Scientist: The starting design is an 81-residue minibinder against a bacterial protein of the COG2929 family.

Target sequence: MDFEYDINKSKQNKEKHNIDFEEAKLLWNDYNLIELPSKNNDNLENRFLLIGKIEKNYYTSIVTYRKEIIRIISVRRSRKKEIELYEKNR

Starting binder: MKSVEELAAEVRAAGGKPKPVFKRLMDELERATVEEGEQLVEEGKKVLAIFRAAGDIINAVHAERHLEQLERALAELKARQ

Predicted structure:
Amino acid sequence: MDFEYDINKSKQNKEKHNIDFEEAKLLWNDYNLIELPSKNNDNLENRFLLIGKIEKNYYTSIVTYRKEIIRIISVRRSRKKEIELYEKNR
Amino acid sequence: MKSVEELAAEVRAAGGKPKPVFKRLMDELERATVEEGEQLVEEGKKVLAIFRAAGDIINAVHAERHLEQLERALAELKARQ
């Protein structure tokens, strides 16, 4: 799988959320990864919200697709309702 | 091993989603010889090709994700020989 991201955004994400976008690639190893359409963008790119696990922890990432390339926009620990959705759809 | 036509039918039965097909492939790999596992990986490659030929970008990304997991499981099986 091919990923892309802004390196400065990855560094900012690490400072803010204690995970960078290289580490976030591990989210795609989760067999039970779920994907939802995302709202609230100021551009014409469709964004998607992905919820999954890295080891024992739940993460939520915002991405867009450019052909089959996954562009990572952000990643953070999942909220309680996002975890509930993940477990309901396992 | 299943043909492309048989795999396409399985994809349709799964609602056009790759995950149920790759679940079957992974479940069979858990009981497979290395030779059988190699054939299961070839089935996974055919499933990916089905999504790519259809222009289904998002499901092709997820099919590739599942195929990589299947390939890693085969590599682990080979390492245990």

How does it sit?

Colleague: Its fourth helix makes most of the contacts, lying across the target's Met1, the stretch from Trp28 to Glu35, Phe48, and residues from Tyr65 to Ile70. Its second and third helices touch the target's Tyr31 and Glu68, respectively. All structures and outcomes here are computed predictions, with none measured in a lab.

Scientist: What happens with tyrosine in place of the binder's His66, which rests against the target's Tyr31?

Colleague: Predicted affinity is essentially unchanged, so the starting design stays. Tyrosine rests on the same residue, suggesting that either ring can serve.

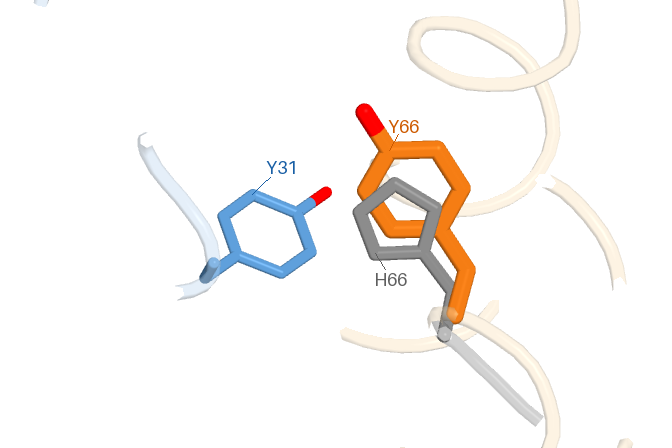
Tyrosine in place of His66 beside the target's Tyr31, with the old side chain gray, the new one orange and target residues blue. Here and below, any dashes link polar atoms that lie close in one sampled model; some don't hold up in repeat predictions, and the text doesn't count them.

Scientist: Take histidine in place of the binder's Arg65 and leucine in place of its Glu68. The arginine contacts the target's Met1, Trp28 and Leu33 and hydrogen-bonds to Asp30's backbone. The glutamate lies against Met1 and bonds to its backbone.

Colleague: This mutant is expected to be a much weaker binder, and it has no reliable placement on the target. Lost backbone hydrogen bonds may be responsible, but the two mutations can't be separated.

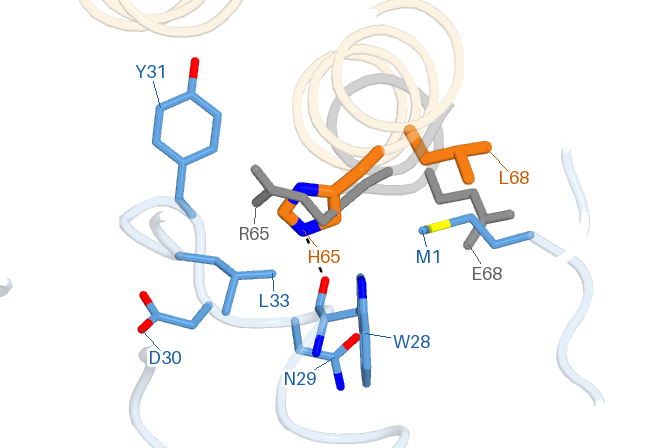
Histidine in place of Arg65 and leucine in place of Glu68, with the target's Met1, Trp28, Asp30 and Leu33.

Scientist: And just glutamate in place of the binder's Arg65, with those same contacts at stake?

Colleague: A large predicted loss, with no dependable binding geometry. Arginine probably suits this site because its long chain covers hydrophobic groups while its tip donates a hydrogen bond to a backbone carbonyl. Glutamate is shorter and cannot donate that bond.

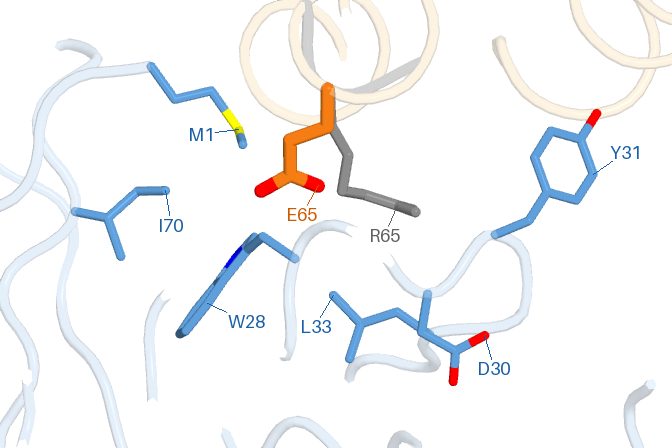
Glutamate in place of Arg65, laid onto the earlier design's pose near the target's Met1, Trp28, Asp30 and Leu33.

Scientist: The binder's Lys23 has a backbone hydrogen bond with the target's Tyr31. What about methionine in place of Lys23?

Colleague: It is predicted to weaken binding sharply, and the complex becomes uncertain. Methionine keeps the length but lacks a polar tip, which this position may need.

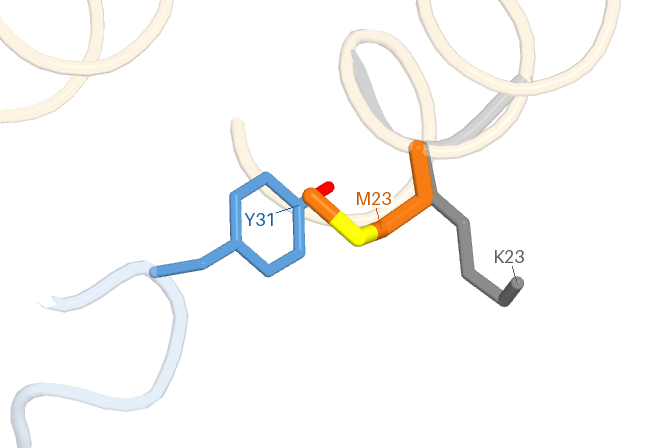
Methionine in place of Lys23, overlaid on the earlier design's pose beside the target's Tyr31.

Scientist: How about asparagine in place of the binder's Arg52, which lies against the target's Glu68 and forms a salt bridge with it?

Colleague: Predicted affinity decreases greatly, and no convincing pose emerges. Short, neutral asparagine presumably cannot replace arginine's reach and pairing with the carboxylate.

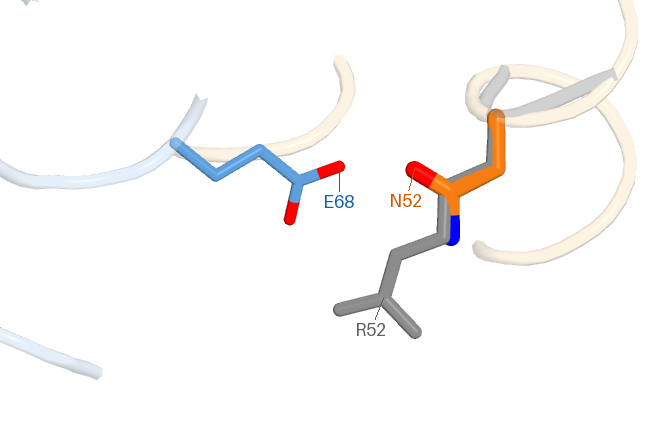
Asparagine in place of Arg52, laid onto the earlier design's pose near the target's Glu68.

Scientist: Suppose we have serine in place of the binder's Phe22, which only grazes the target's Tyr31.

Colleague: That is a large predicted loss, and the binder's position is unresolved. So light a contact doesn't explain it. The phenyl ring might support the binder's own fold.

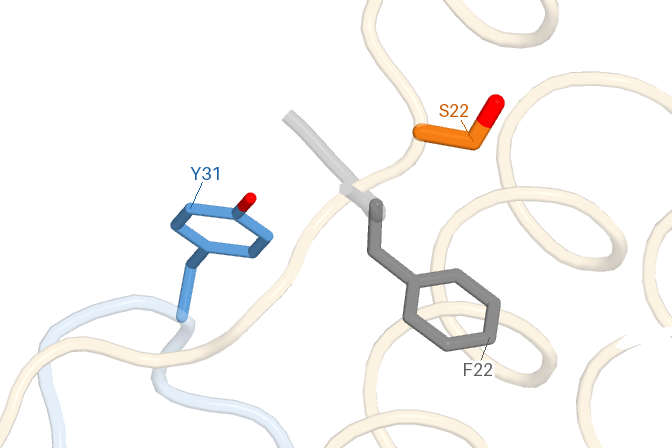
Serine in place of Phe22, overlaid on the earlier design's pose near the target's Tyr31.

Scientist: The binder's Val61 nestles among the target's Tyr65, Glu68 and Ile70. What does histidine in place of Val61 do?

Colleague: It is expected to make a far weaker binder, with no trustworthy placement. A larger, polar ring probably fits poorly in a space suited to a compact hydrophobic group.

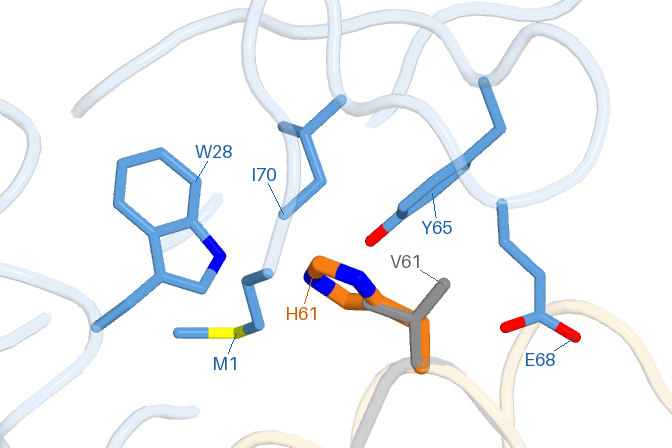
Histidine in place of Val61, laid onto the earlier design's pose among the target's Tyr65, Glu68 and Ile70.

Scientist: And tyrosine in place of the binder's Arg72, which just brushes the target's Asn29?

Colleague: Predicted affinity decreases, and the pose is uncertain. The faint original contact offers little explanation.

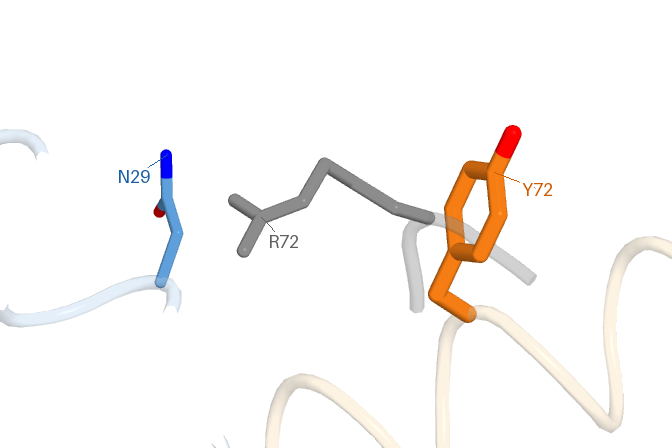
Tyrosine in place of Arg72 near the target's Asn29.

Scientist: What about valine in place of the binder's Ile58, which sits on the target's Phe48 and Tyr65?

Colleague: Predicted binding holds about level, so the starting design is still the best design so far. Valine touches both rings and branches at the beta carbon like isoleucine, so the extra methyl group seems dispensable.

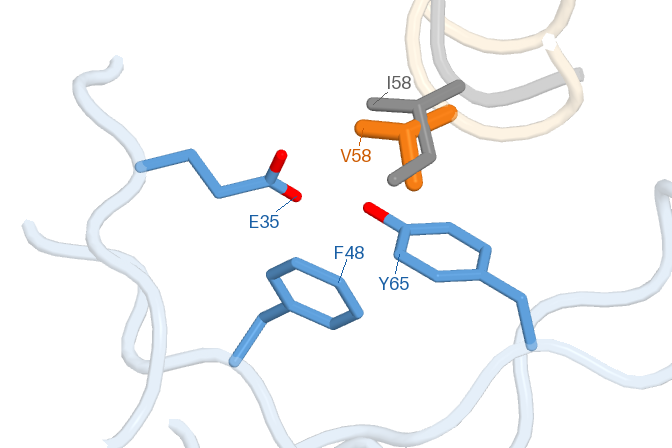
Valine in place of Ile58 beside the target's Phe48 and Tyr65.

Scientist: Next door, consider tyrosine in place of the binder's Ile57, which contacts the target's Lys67 and Glu68.

Colleague: It is predicted to strengthen binding, and this mutant becomes the best design so far. Tyrosine keeps both partners, and the binder's Ala60 now meets the target's Glu68 too. A broad ring may cover the aliphatic parts of those charged side chains better.

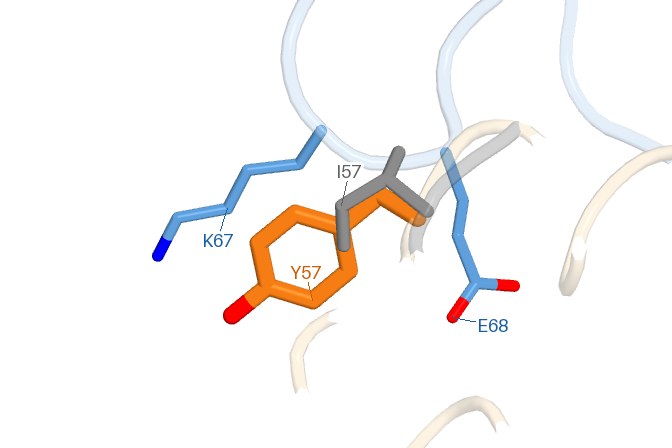
Tyrosine in place of Ile57 against the target's Lys67 and Glu68.

Scientist: With Tyr57 carried forward, how does lysine fare in place of the binder's Arg52, the salt-bridge partner of the target's Glu68?

Colleague: It is predicted to weaken binding greatly. Lysine keeps the contact and the salt bridge, but the binder's Ala60 loses touch with that glutamate. With asparagine also disfavored, I infer that arginine's flat guanidinium group matters beyond its charge.

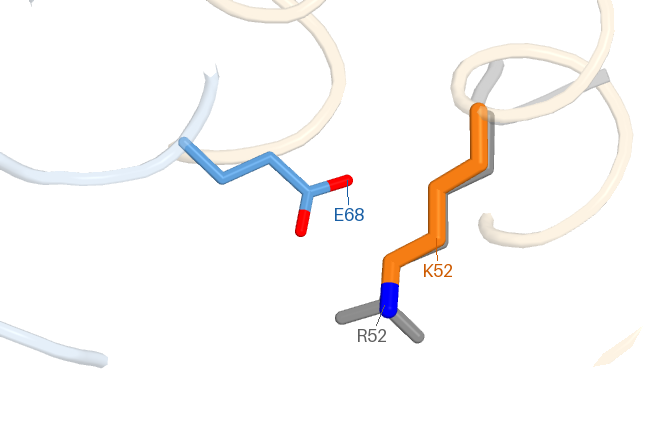
Lysine in place of Arg52 beside the target's Glu68.

Scientist: Now phenylalanine in place of the binder's Arg65, with serine in place of its Glu68. Here the arginine touches the target's Met1 and Leu33 and bonds to Asp30's backbone, while the glutamate only skims Met1.

Colleague: Predicted affinity decreases steeply. Phenylalanine contacts the target's Trp28 and Leu33 without the hydrogen bond, and serine finds no lasting partner. Contacts around the target's Tyr31 also rearrange: the binder's Lys19 and His66 let go as its Gln69 and Arg72 make new ones. This fits a need for arginine at 65, though serine may share the blame.

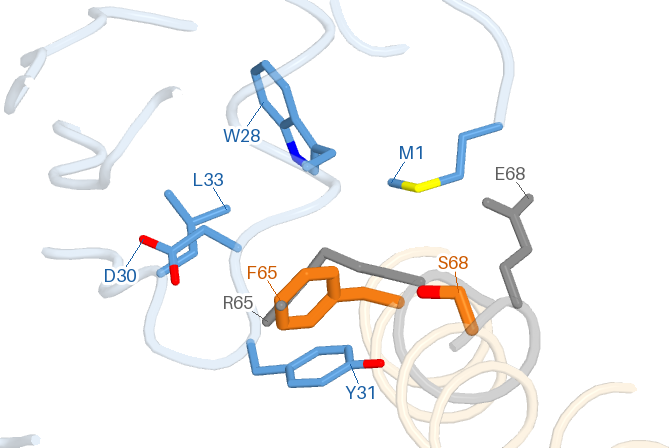
Phenylalanine in place of Arg65 and serine in place of Glu68, with the target's Met1, Trp28, Asp30, Tyr31 and Leu33.

Scientist: Take tyrosine in place of the binder's His66 together with phenylalanine in place of its Gln69. Both old residues lean on the target's Tyr31, and the glutamine also bonds to Asn29's backbone.

Colleague: A large predicted gain, so both join the best design so far. Both new rings contact the target's Tyr31, Phe69 also lies against Asn29, and the binder's Arg65 gains a hydrogen bond to Tyr31's backbone. Aromatic packing apparently outweighs glutamine's lost bond. Tyr66 alone made little difference in the starting design, which points to Phe69, though the rings may cooperate.

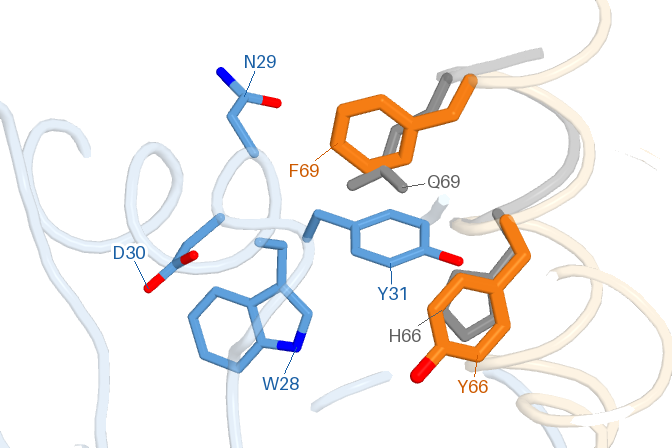
Tyrosine in place of His66 and phenylalanine in place of Gln69, with the target's Asn29, Asp30 and Tyr31.

Scientist: From that design, what about lysine in place of the binder's Ile58, on the target's Phe48 and Tyr65?

Colleague: It is expected to be a weaker binder. Lysine keeps both contacts and adds a salt bridge to the target's Glu35, but that probably doesn't repay the loss of a compact, branched shape against the rings.

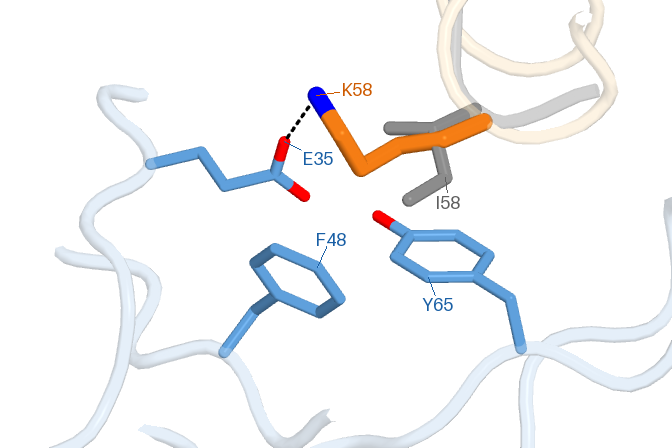
Lysine in place of Ile58 with the target's Glu35, Phe48 and Tyr65.

Scientist: Consider methionine in place of the binder's Tyr57 and lysine in place of its Arg72. The tyrosine covers the target's Lys67 and Glu68, and the arginine hardly reaches Asn29.

Colleague: The pair is predicted to weaken binding. Methionine keeps tyrosine's partners, while lysine has no stable contact. Losing the broad ring is a plausible cause, but either mutation could contribute.

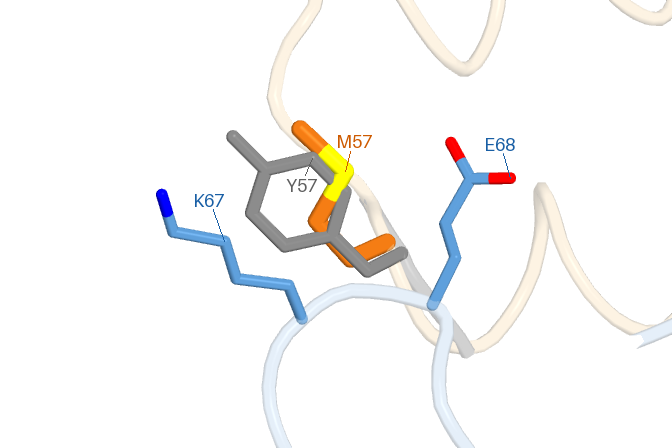
Methionine in place of Tyr57 beside the target's Lys67 and Glu68.

Scientist: And leucine in place of the binder's Ile58, against the target's Phe48 and Tyr65?

Colleague: Predicted affinity decreases greatly, although leucine touches both rings. The contacts alone don't account for that. Since valine is tolerated while lysine and leucine are not, branching close to the backbone may be what fits.

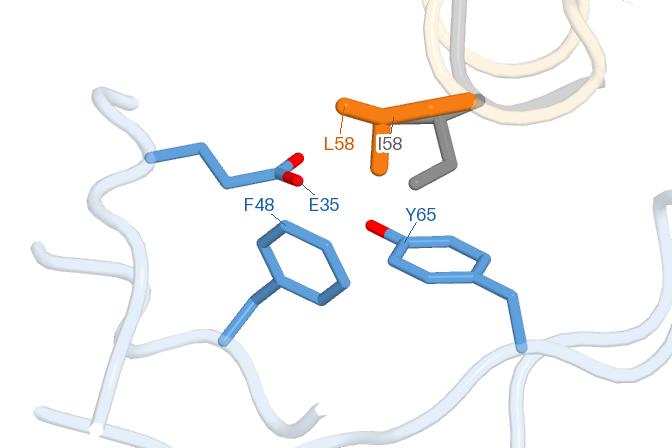
Leucine in place of Ile58 beside the target's Phe48 and Tyr65.

Scientist: The binder's Glu64 touches the target's Met1 and sits near a like charge, the target's Glu68. What about arginine in place of Glu64?

Colleague: There is no appreciable predicted change, so the glutamate stays. Arginine removes the like-charge pairing but makes no consistent target contact. Either the effects cancel or the position matters little.

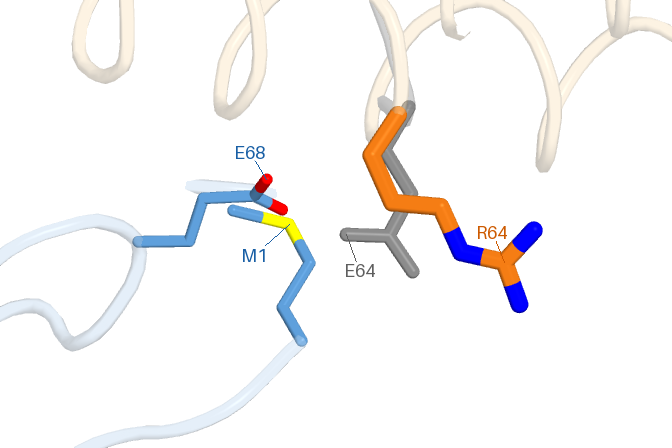
Arginine in place of Glu64 near the target's Met1 and Glu68.

Scientist: What happens with glutamine in place of the binder's Lys23, which by now only grazes the target's Tyr31?

Colleague: Predicted affinity increases, and this mutant becomes the best design so far. Glutamine hydrogen-bonds to the target's Tyr31, and the binder's Phe69 gains a contact with Asp30. The amide seems well placed for that bond, which methionine's side chain could not readily supply.

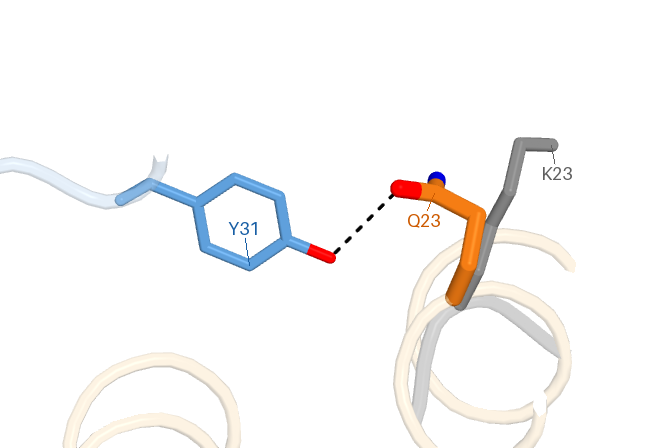
Glutamine in place of Lys23 beside the target's Tyr31.

Scientist: Then tryptophan in place of the binder's Lys19, with serine in place of its His62? The lysine lightly touches the target's Tyr31, Asn32 and Asn89. The histidine lies against Glu35 and hydrogen-bonds to it.

Colleague: This is expected to be a much weaker binder, and its placement is unreliable. Serine may be too short to reach the target's Glu35, or tryptophan may crowd the edge of the interface. Neither mutation is isolated.

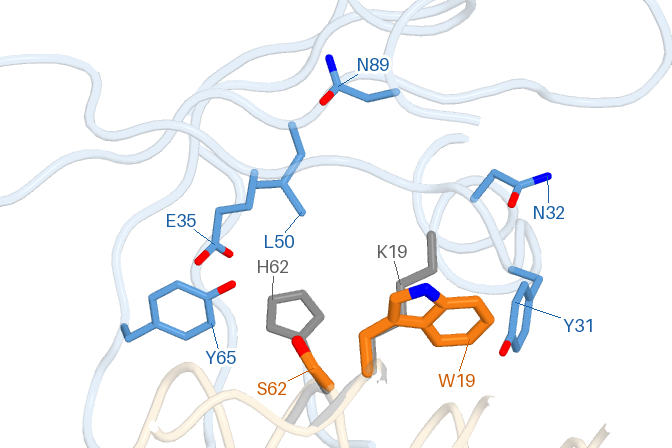
Tryptophan in place of Lys19 and serine in place of His62, laid onto the earlier design's pose near the target's Tyr31, Asn32, Glu35 and Asn89.

Scientist: Which design is best overall?

Colleague: The one carrying Gln23, Tyr57, Tyr66 and Phe69. It is predicted to bind much more strongly than the start, with a confidently modelled interface.

Final binder: MKSVEELAAEVRAAGGKPKPVFQRLMDELERATVEEGEQLVEEGKKVLAIFRAAGDYINAVHAERYLEFLERALAELKARQ

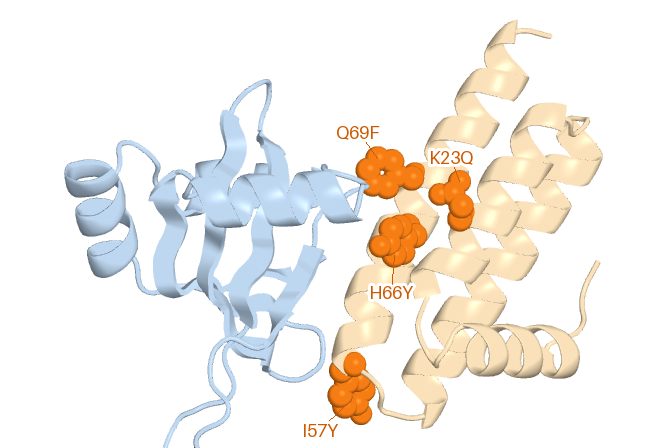
The whole final complex, with the target pale blue, the binder pale orange and the side chains that differ from the start as orange spheres.

Scientist: So what does this target want from a binder?

Colleague: Around the target's Tyr31, the predictions favor aromatic rings at binder positions 66 and 69 and a hydrogen-bonding glutamine at 23. They favor arginine at 65, spanning the target's Met1, Trp28 and Leu33 while bonding to nearby backbone, and arginine at 52, paired with the target's Glu68. Tyrosine suits 57, over the target's Lys67 and Glu68. Compact, beta-branched side chains suit the hydrophobic patch around the target's Tyr65: isoleucine or valine at 58, and valine at 61. The binder's His62 is worth keeping for its bond to the target's Glu35, though the evidence is less direct.

The predictions disfavor replacing Arg52 or Arg65, and they disfavor leucine or lysine at 58, histidine at 61 and methionine at 23. They also caution against shrinking the binder's Phe22 or putting tyrosine at 72, however little those positions touch the target.